Target, from an AraC family transcriptional regulator of Conexibacter: MQRPDTVHTRTQLYARAIEIVEREHGTQIEIDAVAARLTTSRRQLQRAFTEIGRTTFRRHLTAVRMANAARLLTDPSLTVGAVARRVGYSQQAQFAKSFRAHFGSLPSEYRRERIVVAVR

Starting minibinder, 91 residues: SKEEKLLKKMKRKGMEYIIKVAYKRGVPFDKIMIKLFAEDYDAIIKALGLSKKEGKKMMKKVMKREMRAMKKAMAGEDEDEDEDEDEDEDE

The predicted pose of the binder on its target:
């Protein structure tokens, strides 16, 4: 029959969208391009983020970038600047500001705490 | 690769369940996503306001959905979006 639960359908759309964002957060990803790839409209995708995710596309992207940055900071072969670029920041200062706002410490401080523990 | 696509589909189905739990509990998924990426499931359970018992039940459902998705994909069944027949098993 033809009565899919709207919550179910938007949950599937949202899950597909955040999977793309997770994979491609290091690029200049935009909601219009994601919507086109998912064969949906910008408005339907915006609705999925607000109704299901209780967030916006931009806020979600920032959260993904910060989570991945934290993971990459555990790799001592990557400079803080390289981590910033990998997660989509062209300027290390903007990255550091966003990272501190998100985690409460600077990227270098975050890394130092984790590396010190790993050594001894 | 074909194996990478299968794994992604499996993980997406598990994540869909966690999204539904967060949705029902009024928790923004942004707070969950970071913890999920870090595989800090105790933090996810806490953020969702679940007891340890409820959290274990949720994770069993996540695994069950992932296994079901793998089974369907390996059997060559409907690769399109299928109807949600698992609602009666969320208890």
């Amino acid at each position: 029959m033809q009565r899919p639960d709207t919550v179910h359908t938007r949950t599937q759309l949202y899950a597909r969208a955040i999977e793309i964002v997770e994979r491609e957060h290091g690029t200049q990803i935009e909601i219009d391009a994601v919507a086109a790839r998912l064969t949906t409209s910008r408005r339907q995708l915006q609705r999925a983020f607000t109704e299901i995710g209780r967030t916006t596309f931009r806020r979600h992207l920032t959260a993904v970038r910060m989570a991945n940055a934290a993971r990459l900071l555990t790799d001592p072969s990557l400079t803080v600047g390289a981590v910033a670029r990998r997660v989509g920041y062209s300027q290390q200062a903007q990255f550091a500001k966003s990272f501190r706002a998100h985690f409460g410490s600077l990227p270098s401080e975050y890394r130092r705490e984790r590396i010190v523990v790993a050594v001894r | 690769s074909k194996e990478e696509k299968l794994l992604k589909k499996m993980k997406r189905k598990g994540m869909e369940y966690i999204i539904k739990v967060a949705y029902k509990r009024g928790v923004p998924f942004d707070k969950i996503m970071i913890k999920l990426f870090a595989e800090d499931y105790d933090a996810i359970i806490k953020a969702l306001g679940l007891s340890k018992k409820e959290g274990k039940k949720m994770m069993k459902k996540v695994m069950k959905r992932e296994m079901r998705a793998m089974k369907k994909a390996m059997a060559g069944e409907d690769e399109d979006e299928d109807e949600d027949e698992d609602e009666d098993e969320d208890e």

The site is mostly helical. Binder helix 1 runs along target residues Thr11, Tyr14, Ala15 and Ile18, with Arg16, Glu19 and Arg23 nearby. The binder's next loop and the start of helix 2 meet the target loop around Arg54, and helix 2 continues across target His60, Ala63, Val64 and Ala67. All structures and binding effects are computed, not measured.

## Variant 1

Against the starting design, the Ile19Thr/Val27Ile variant loses heavily on predicted affinity. Binder Ile19 packs against target Thr11, Tyr14 and Ala15, whereas Val27 only grazes target Arg54. The variant cannot be placed reliably on the target. A smaller, polar threonine plausibly weakens the helix 1 packing, though either change could contribute.

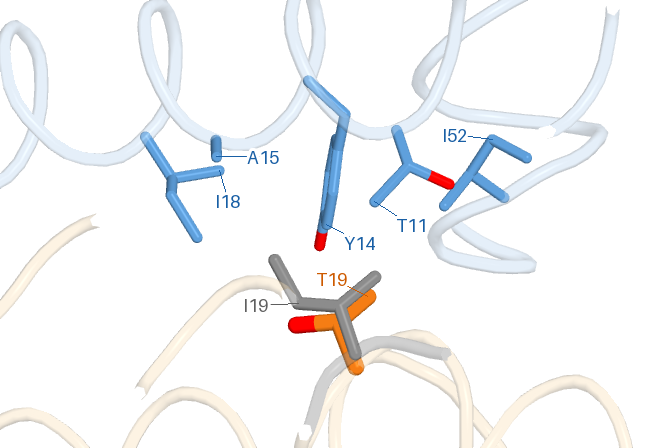
Ile19Thr laid onto the earlier pose near target Thr11, Tyr14 and Ala15, with the old side chain gray, the new one orange and target residues blue. Throughout, dashed lines are the polar contacts of just the one model drawn; the discussion ignores those that don't recur across predictions.

## Variant 2

For Lys8Trp/Phe29His, the computed verdict is strongly detrimental. Binder Lys8 lies near the like-charged target Arg23. Phe29 rests on target Tyr14 and Ile18 and forms a backbone hydrogen bond with Gly53. No dependable pose emerges, but histidine may be too polar for that hydrophobic patch, and the effect of the tryptophan cannot be separated.

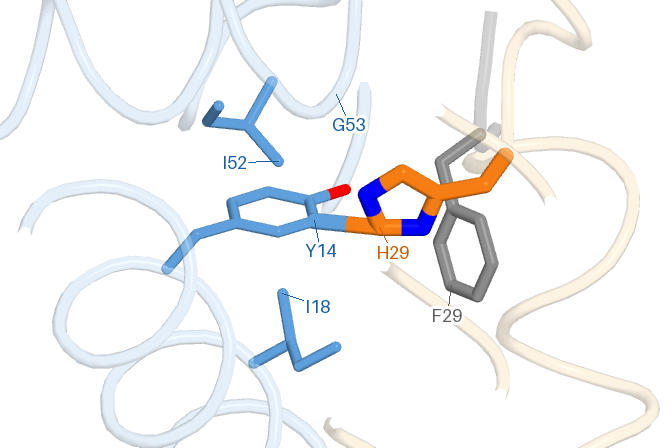
Phe29His beside target Tyr14, Ile18, Ile52 and Gly53.

## Variant 3

The Glu16Trp/Ile19Val variant is expected to bind far less tightly than the starting design. Binder Glu16 lies against target Gln12 and Ala15, one helical turn from Ile19. The new pose is uncertain. Tryptophan may crowd the helix contact while valine underfills it.

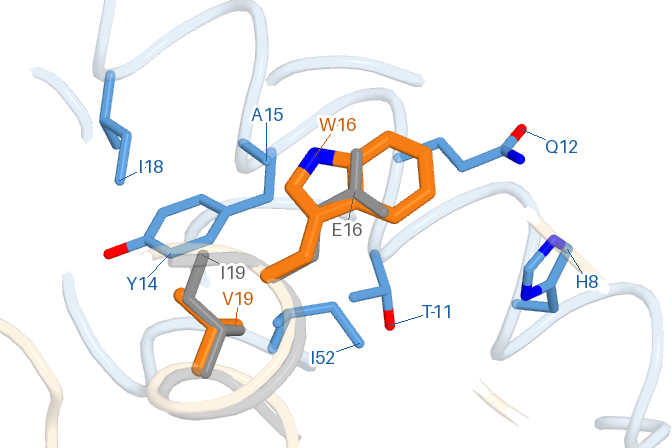
Glu16Trp and Ile19Val among target Thr11, Gln12, Tyr14 and Ala15.

## Variant 4

The modelled complex with Glu16Leu/Phe37Glu is weaker than the starting one and has no well-defined pose. Leucine removes the charge beside target Gln12. Binder Phe37 packs against target Glu22, so a glutamate there could bring two negative charges together, although neither change is tested alone.

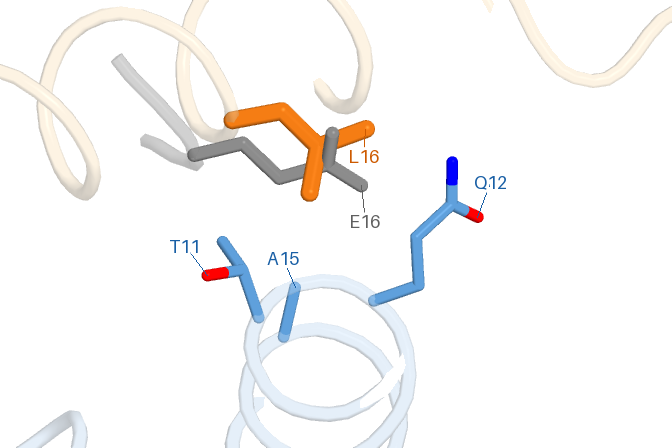
Glu16Leu next to target Thr11, Gln12 and Ala15.

## Variant 5

Gly26Glu/Phe29Asp is dropped, with much worse predicted binding. Binder Gly26 sits in the loop, just brushing target Arg54. No reliable pose is found, but replacing the Phe29 ring with a short, charged aspartate would probably forfeit the packing on target Tyr14 and Ile18.

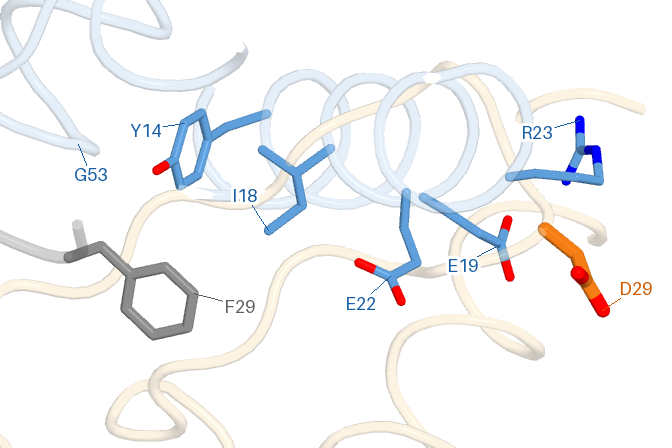
Phe29Asp laid onto the earlier pose, with target Tyr14, Ile18 and Gly53.

## Variant 6

Lys8Arg wins on predicted affinity and becomes the current lead. The binder residue keeps its positive charge near target Arg23 but now also packs against it. Arginines can stack their flat guanidinium groups despite sharing a charge, which may explain the gain. Elsewhere, binder Asp30 loses its hydrogen bond to target His60.

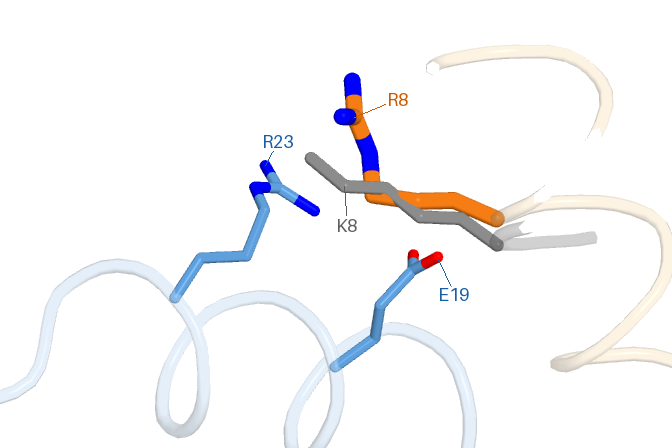
Lys8Arg alongside target Glu19 and Arg23.

## Variant 7

Glu16Asp/Phe29Ile is judged highly detrimental to predicted binding relative to the current lead. Its placement on the target is unresolved. Aspartate shortens the reach toward target Gln12 and Ala15, and isoleucine, though hydrophobic, offers target Tyr14 and Ile18 no flat ring. Either could account for the loss.

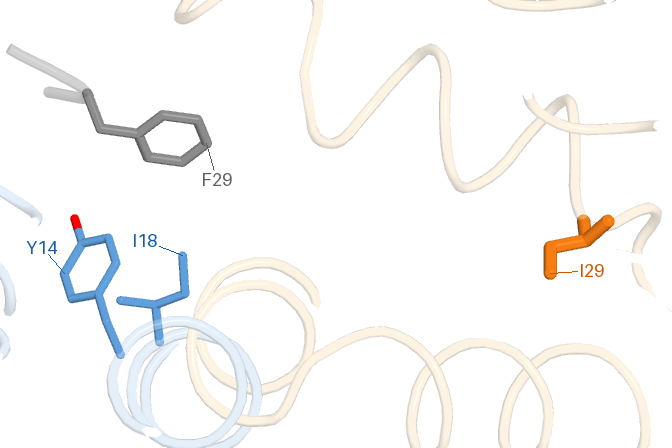
Phe29Ile laid onto the earlier pose beside target Tyr14 and Ile18.

## Variant 8

Lys11Arg/Phe29Trp is expected to bind more tightly than the current lead, and both changes are carried forward. Binder position 11 has no persistent target contact with either residue here. Trp29 keeps the packing on target Tyr14 and Ile18, adds Gly53, and restores the backbone hydrogen bond to Gly53 that the previous lead lacks. The larger ring plausibly fills the patch better, although its effect is not isolated.

Binder Asp30 also regains its bond to target His60, and Phe37 takes over from Ile34 in contacting target Ala67.

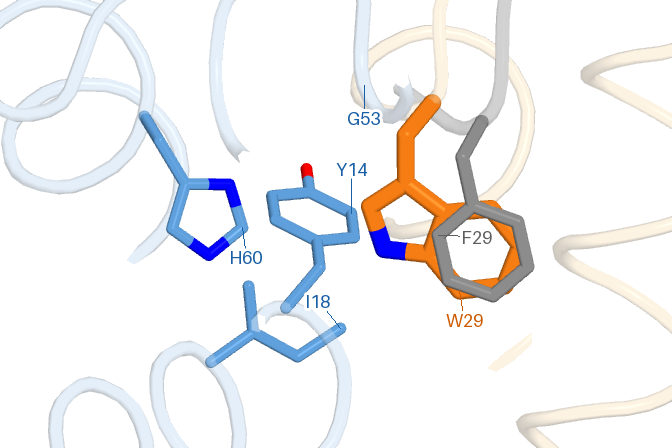
Phe29Trp with target Tyr14, Ile18, Gly53 and His60.

## Variant 9

The Arg8Ile complex is predicted to be far weaker than that of the current lead. Isoleucine removes the like-charge pairing and packs on both target Glu19 and Arg23, so the contacts alone do not explain the loss. A long, positive side chain may suit this charged surface better than a branched hydrocarbon.

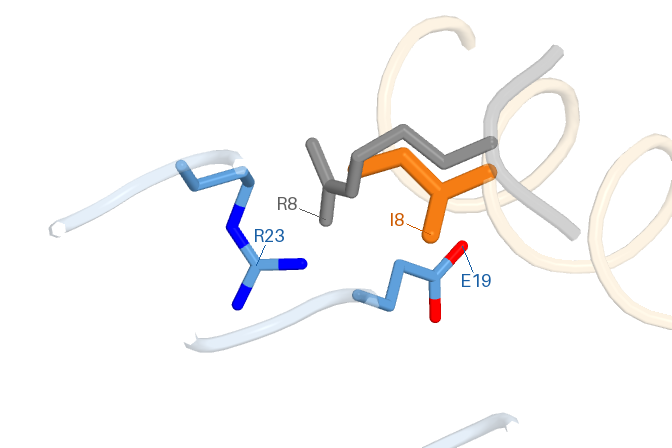
Arg8Ile facing target Glu19 and Arg23.

## Variant 10

Met33Leu/Phe37Met is kept as the current lead, with better predicted binding. Binder Leu33 covers the same target residues as methionine: His60, Ala63 and Val64. Met37 retains target Ala67 but gives up the phenylalanine's contacts with Glu22 and Val64. Binder Asp30 loses its packing on target Thr55 and its bond to His60. The contacts offer no clear reason for the gain, though the less flexible leucine might cost less to fix in place.

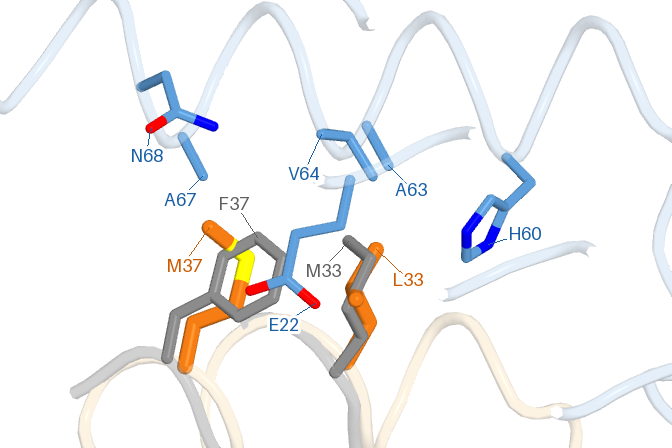
Met33Leu and Phe37Met along target Glu22, His60, Ala63, Val64 and Ala67.

## Variant 11

Tyr23His/Asp78Glu ties with the current lead on predicted affinity and is not retained. Binder Tyr23 packs on target Val7, Glu51 and Ile52. Histidine keeps Ile52 and the backbone hydrogen bond to target Arg54, and trades the other packing for a hydrogen bond to the Glu51 backbone, perhaps an even exchange. Binder position 78, in the acidic tail, makes no lasting contact either way.

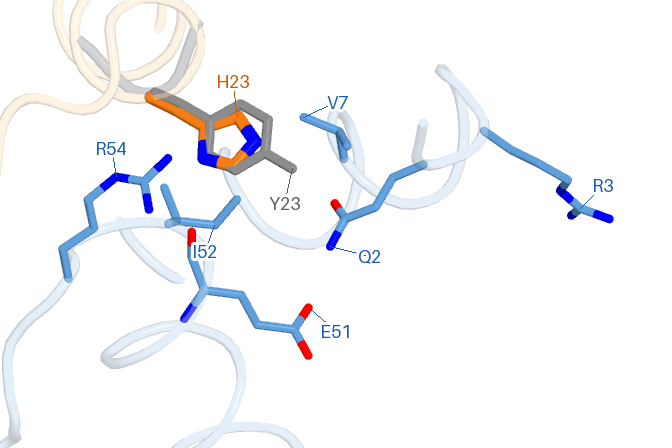
Tyr23His near target Val7, Glu51, Ile52 and Arg54.

## Variant 12

The computed effect of Val27Arg/Pro28Ile is severely detrimental. Binder Pro28 packs on target Arg54, whereas Ile28 only skims Gly53 and Arg54. Arg27, like valine, hardly reaches that arginine. Binder Leu33 also loses target His60 and Ala63, suggesting that the rigid proline helps to position helix 2, although the added charge may matter too.

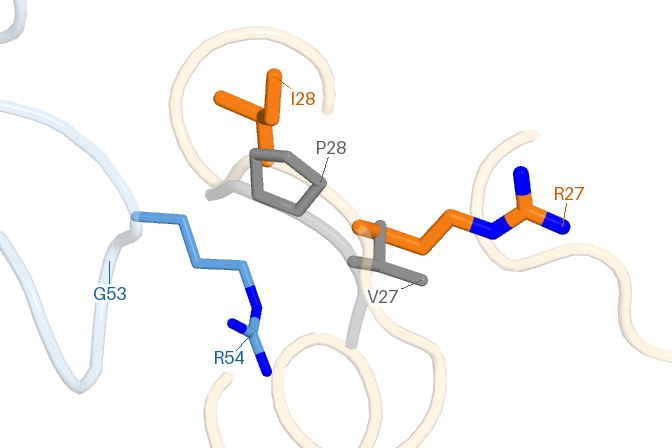
Val27Arg and Pro28Ile by target Gly53 and Arg54.

## Variant 13

Arg8Gln/Ile19Val is expected to bind less tightly than the current lead. Binder Gln8 makes only glancing contact with target Glu19 and Arg23, where arginine packs on Arg23. Val19 holds target Thr11 and Tyr14 but no longer reaches Ala15, and neighboring binder Lys20 loses its hydrogen bond to target His8 and its packing on Thr11. Together, the shorter side chains appear to loosen helix 1.

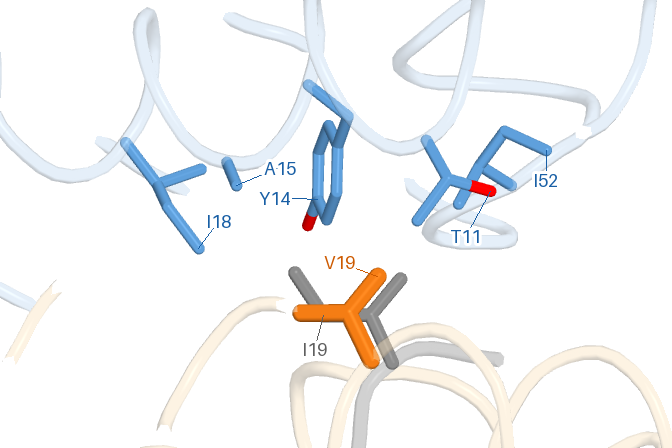
Ile19Val against target Thr11, Tyr14, Ala15 and Ile18.

## Variant 14

The modelled Met15Lys/Gly26Glu complex is about as tight as that of the current lead, which stays in place. Binder Lys15 keeps target Ile18, gives up Ala15 and forms a salt bridge with Glu22. Binder Glu26 packs on target Arg54, while Tyr23 loses its backbone bond to that residue. Gains and losses may cancel. Glutamate is tolerated at 26 here, which points to Phe29Asp as the likelier problem in variant 5.

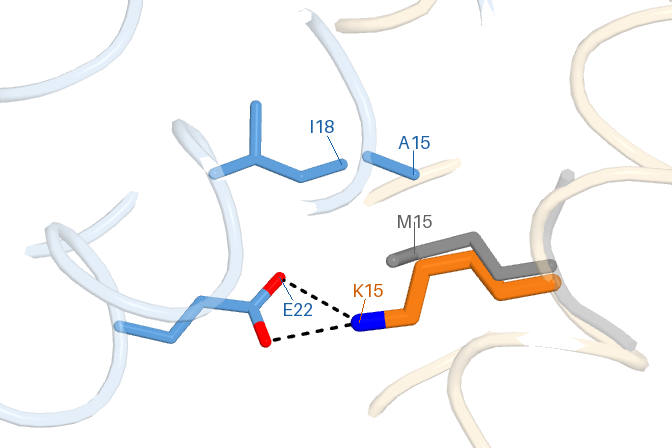
Met15Lys with target Ala15, Ile18 and Glu22.

## Variant 15

Arg12Glu/Asp86Leu is dropped for weaker predicted binding. Binder Arg12 forms a salt bridge with target Glu19 while lying near the like-charged Arg16. Glu12 bridges to Arg16 instead and still packs on it and Ala15. Binder position 86 has no stable contact before or after.

The switch of partner may shift the binder. Its Met15 leaves target Ala15, its Tyr23 and Asp30 lose hydrogen bonds to target Arg54 and Thr55, and its Lys9 comes near the positive target Arg16.

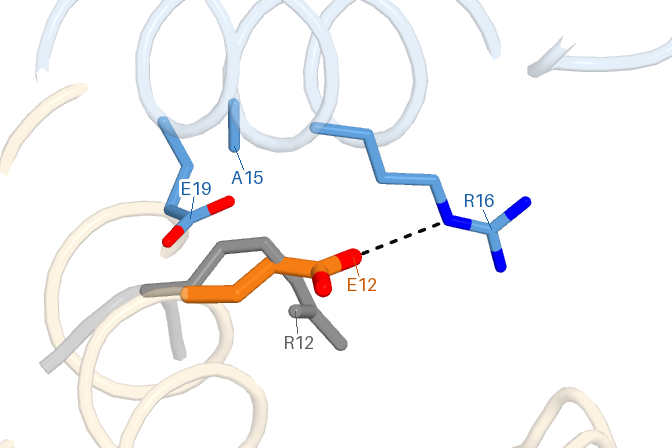
Arg12Glu among target Ala15, Arg16 and Glu19.

## Variant 16

Against the current lead, Glu16Asp/Lys20Ser loses by a wide margin on predicted affinity. Where glutamate packs on target Gln12 and Ala15, binder Asp16 only brushes them and Thr11. Ser20 loses lysine's hydrogen bond to target His8 and its packing on His8 and Thr11. Both replacements seem too short, and both are poorer helix formers.

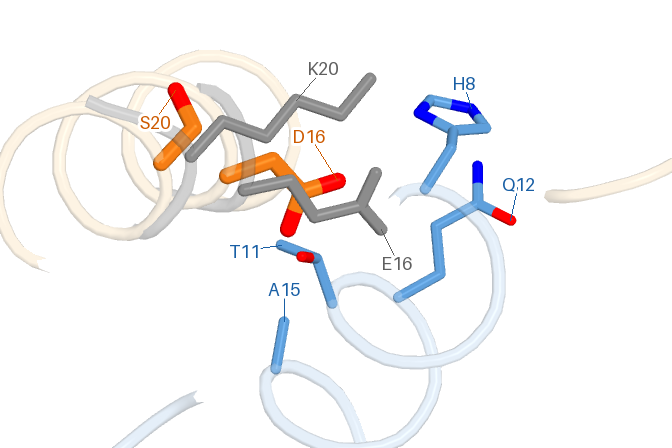
Glu16Asp and Lys20Ser opposite target His8, Thr11, Gln12 and Ala15.

## Variant 17

Lys9Arg/Tyr23His is inconsequential for predicted binding and is not carried forward. Binder position 9 makes no consistent contact with either residue. His23 again packs on target Ile52 and bonds to the Glu51 backbone, this time without the bond to Arg54. Binder Asp80 gains a salt bridge with target Arg16. As in variant 11, histidine seems a workable substitute for tyrosine.

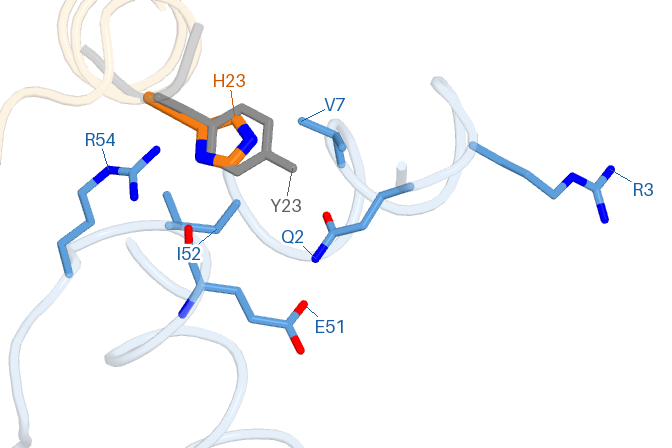
Tyr23His beside target Val7, Glu51, Ile52 and Arg54.

## Final design

The best design is variant 10, which combines Lys8Arg, Lys11Arg, Phe29Trp, Met33Leu and Phe37Met: SKEEKLLRKMRRKGMEYIIKVAYKRGVPWDKILIKLMAEDYDAIIKALGLSKKEGKKMMKKVMKREMRAMKKAMAGEDEDEDEDEDEDEDE

It is predicted to bind far better than the starting design, with a confidently modelled interface. In this final model, binder Arg11 forms a salt bridge with target Glu22, a contact not seen when the change first appears. Binder Asp30 bridges to target Arg59 and hydrogen bonds to Thr55.

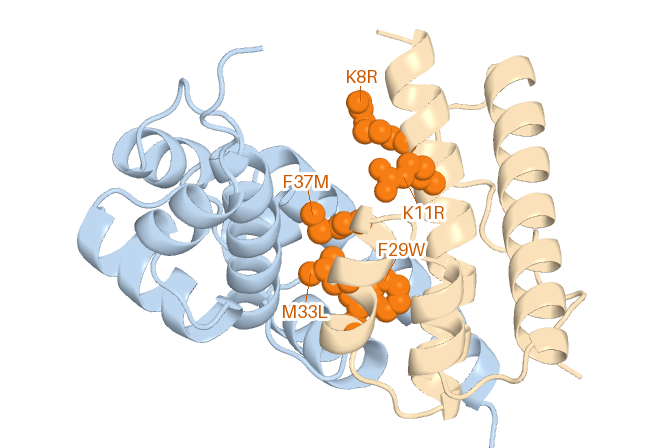
The final complex, with the target pale blue, the binder pale orange and the side chains that differ from the start shown as orange spheres.

## What the target favors

The predictions favor a hydrophobic center, with binder Ile19 on target Thr11, Tyr14 and Ala15, and a large aromatic residue, tryptophan in the best design, at binder position 29 on target Tyr14, Ile18 and Gly53. Binder Pro28 is favored against target Arg54, with Leu33 and Met37 covering the target surface from His60 to Ala67.

Around this center, they favor long, charged binder side chains: Arg8 against target Arg23, Arg12 paired with target Glu19, Glu16 on target Gln12 and Ala15, and Lys20 reaching target His8. Binder position 23 accepts tyrosine or histidine, lysine at 15 and glutamate at 26 are tolerated together, and changes in the acidic tail show no benefit.

The predictions argue against isoleucine at binder position 8, charge reversal at 12, shorter side chains at 16, 19 or 20, loss of Pro28, and small or polar residues at 29. Except for position 8, these cautions rest on paired changes, so the share of each is inferred.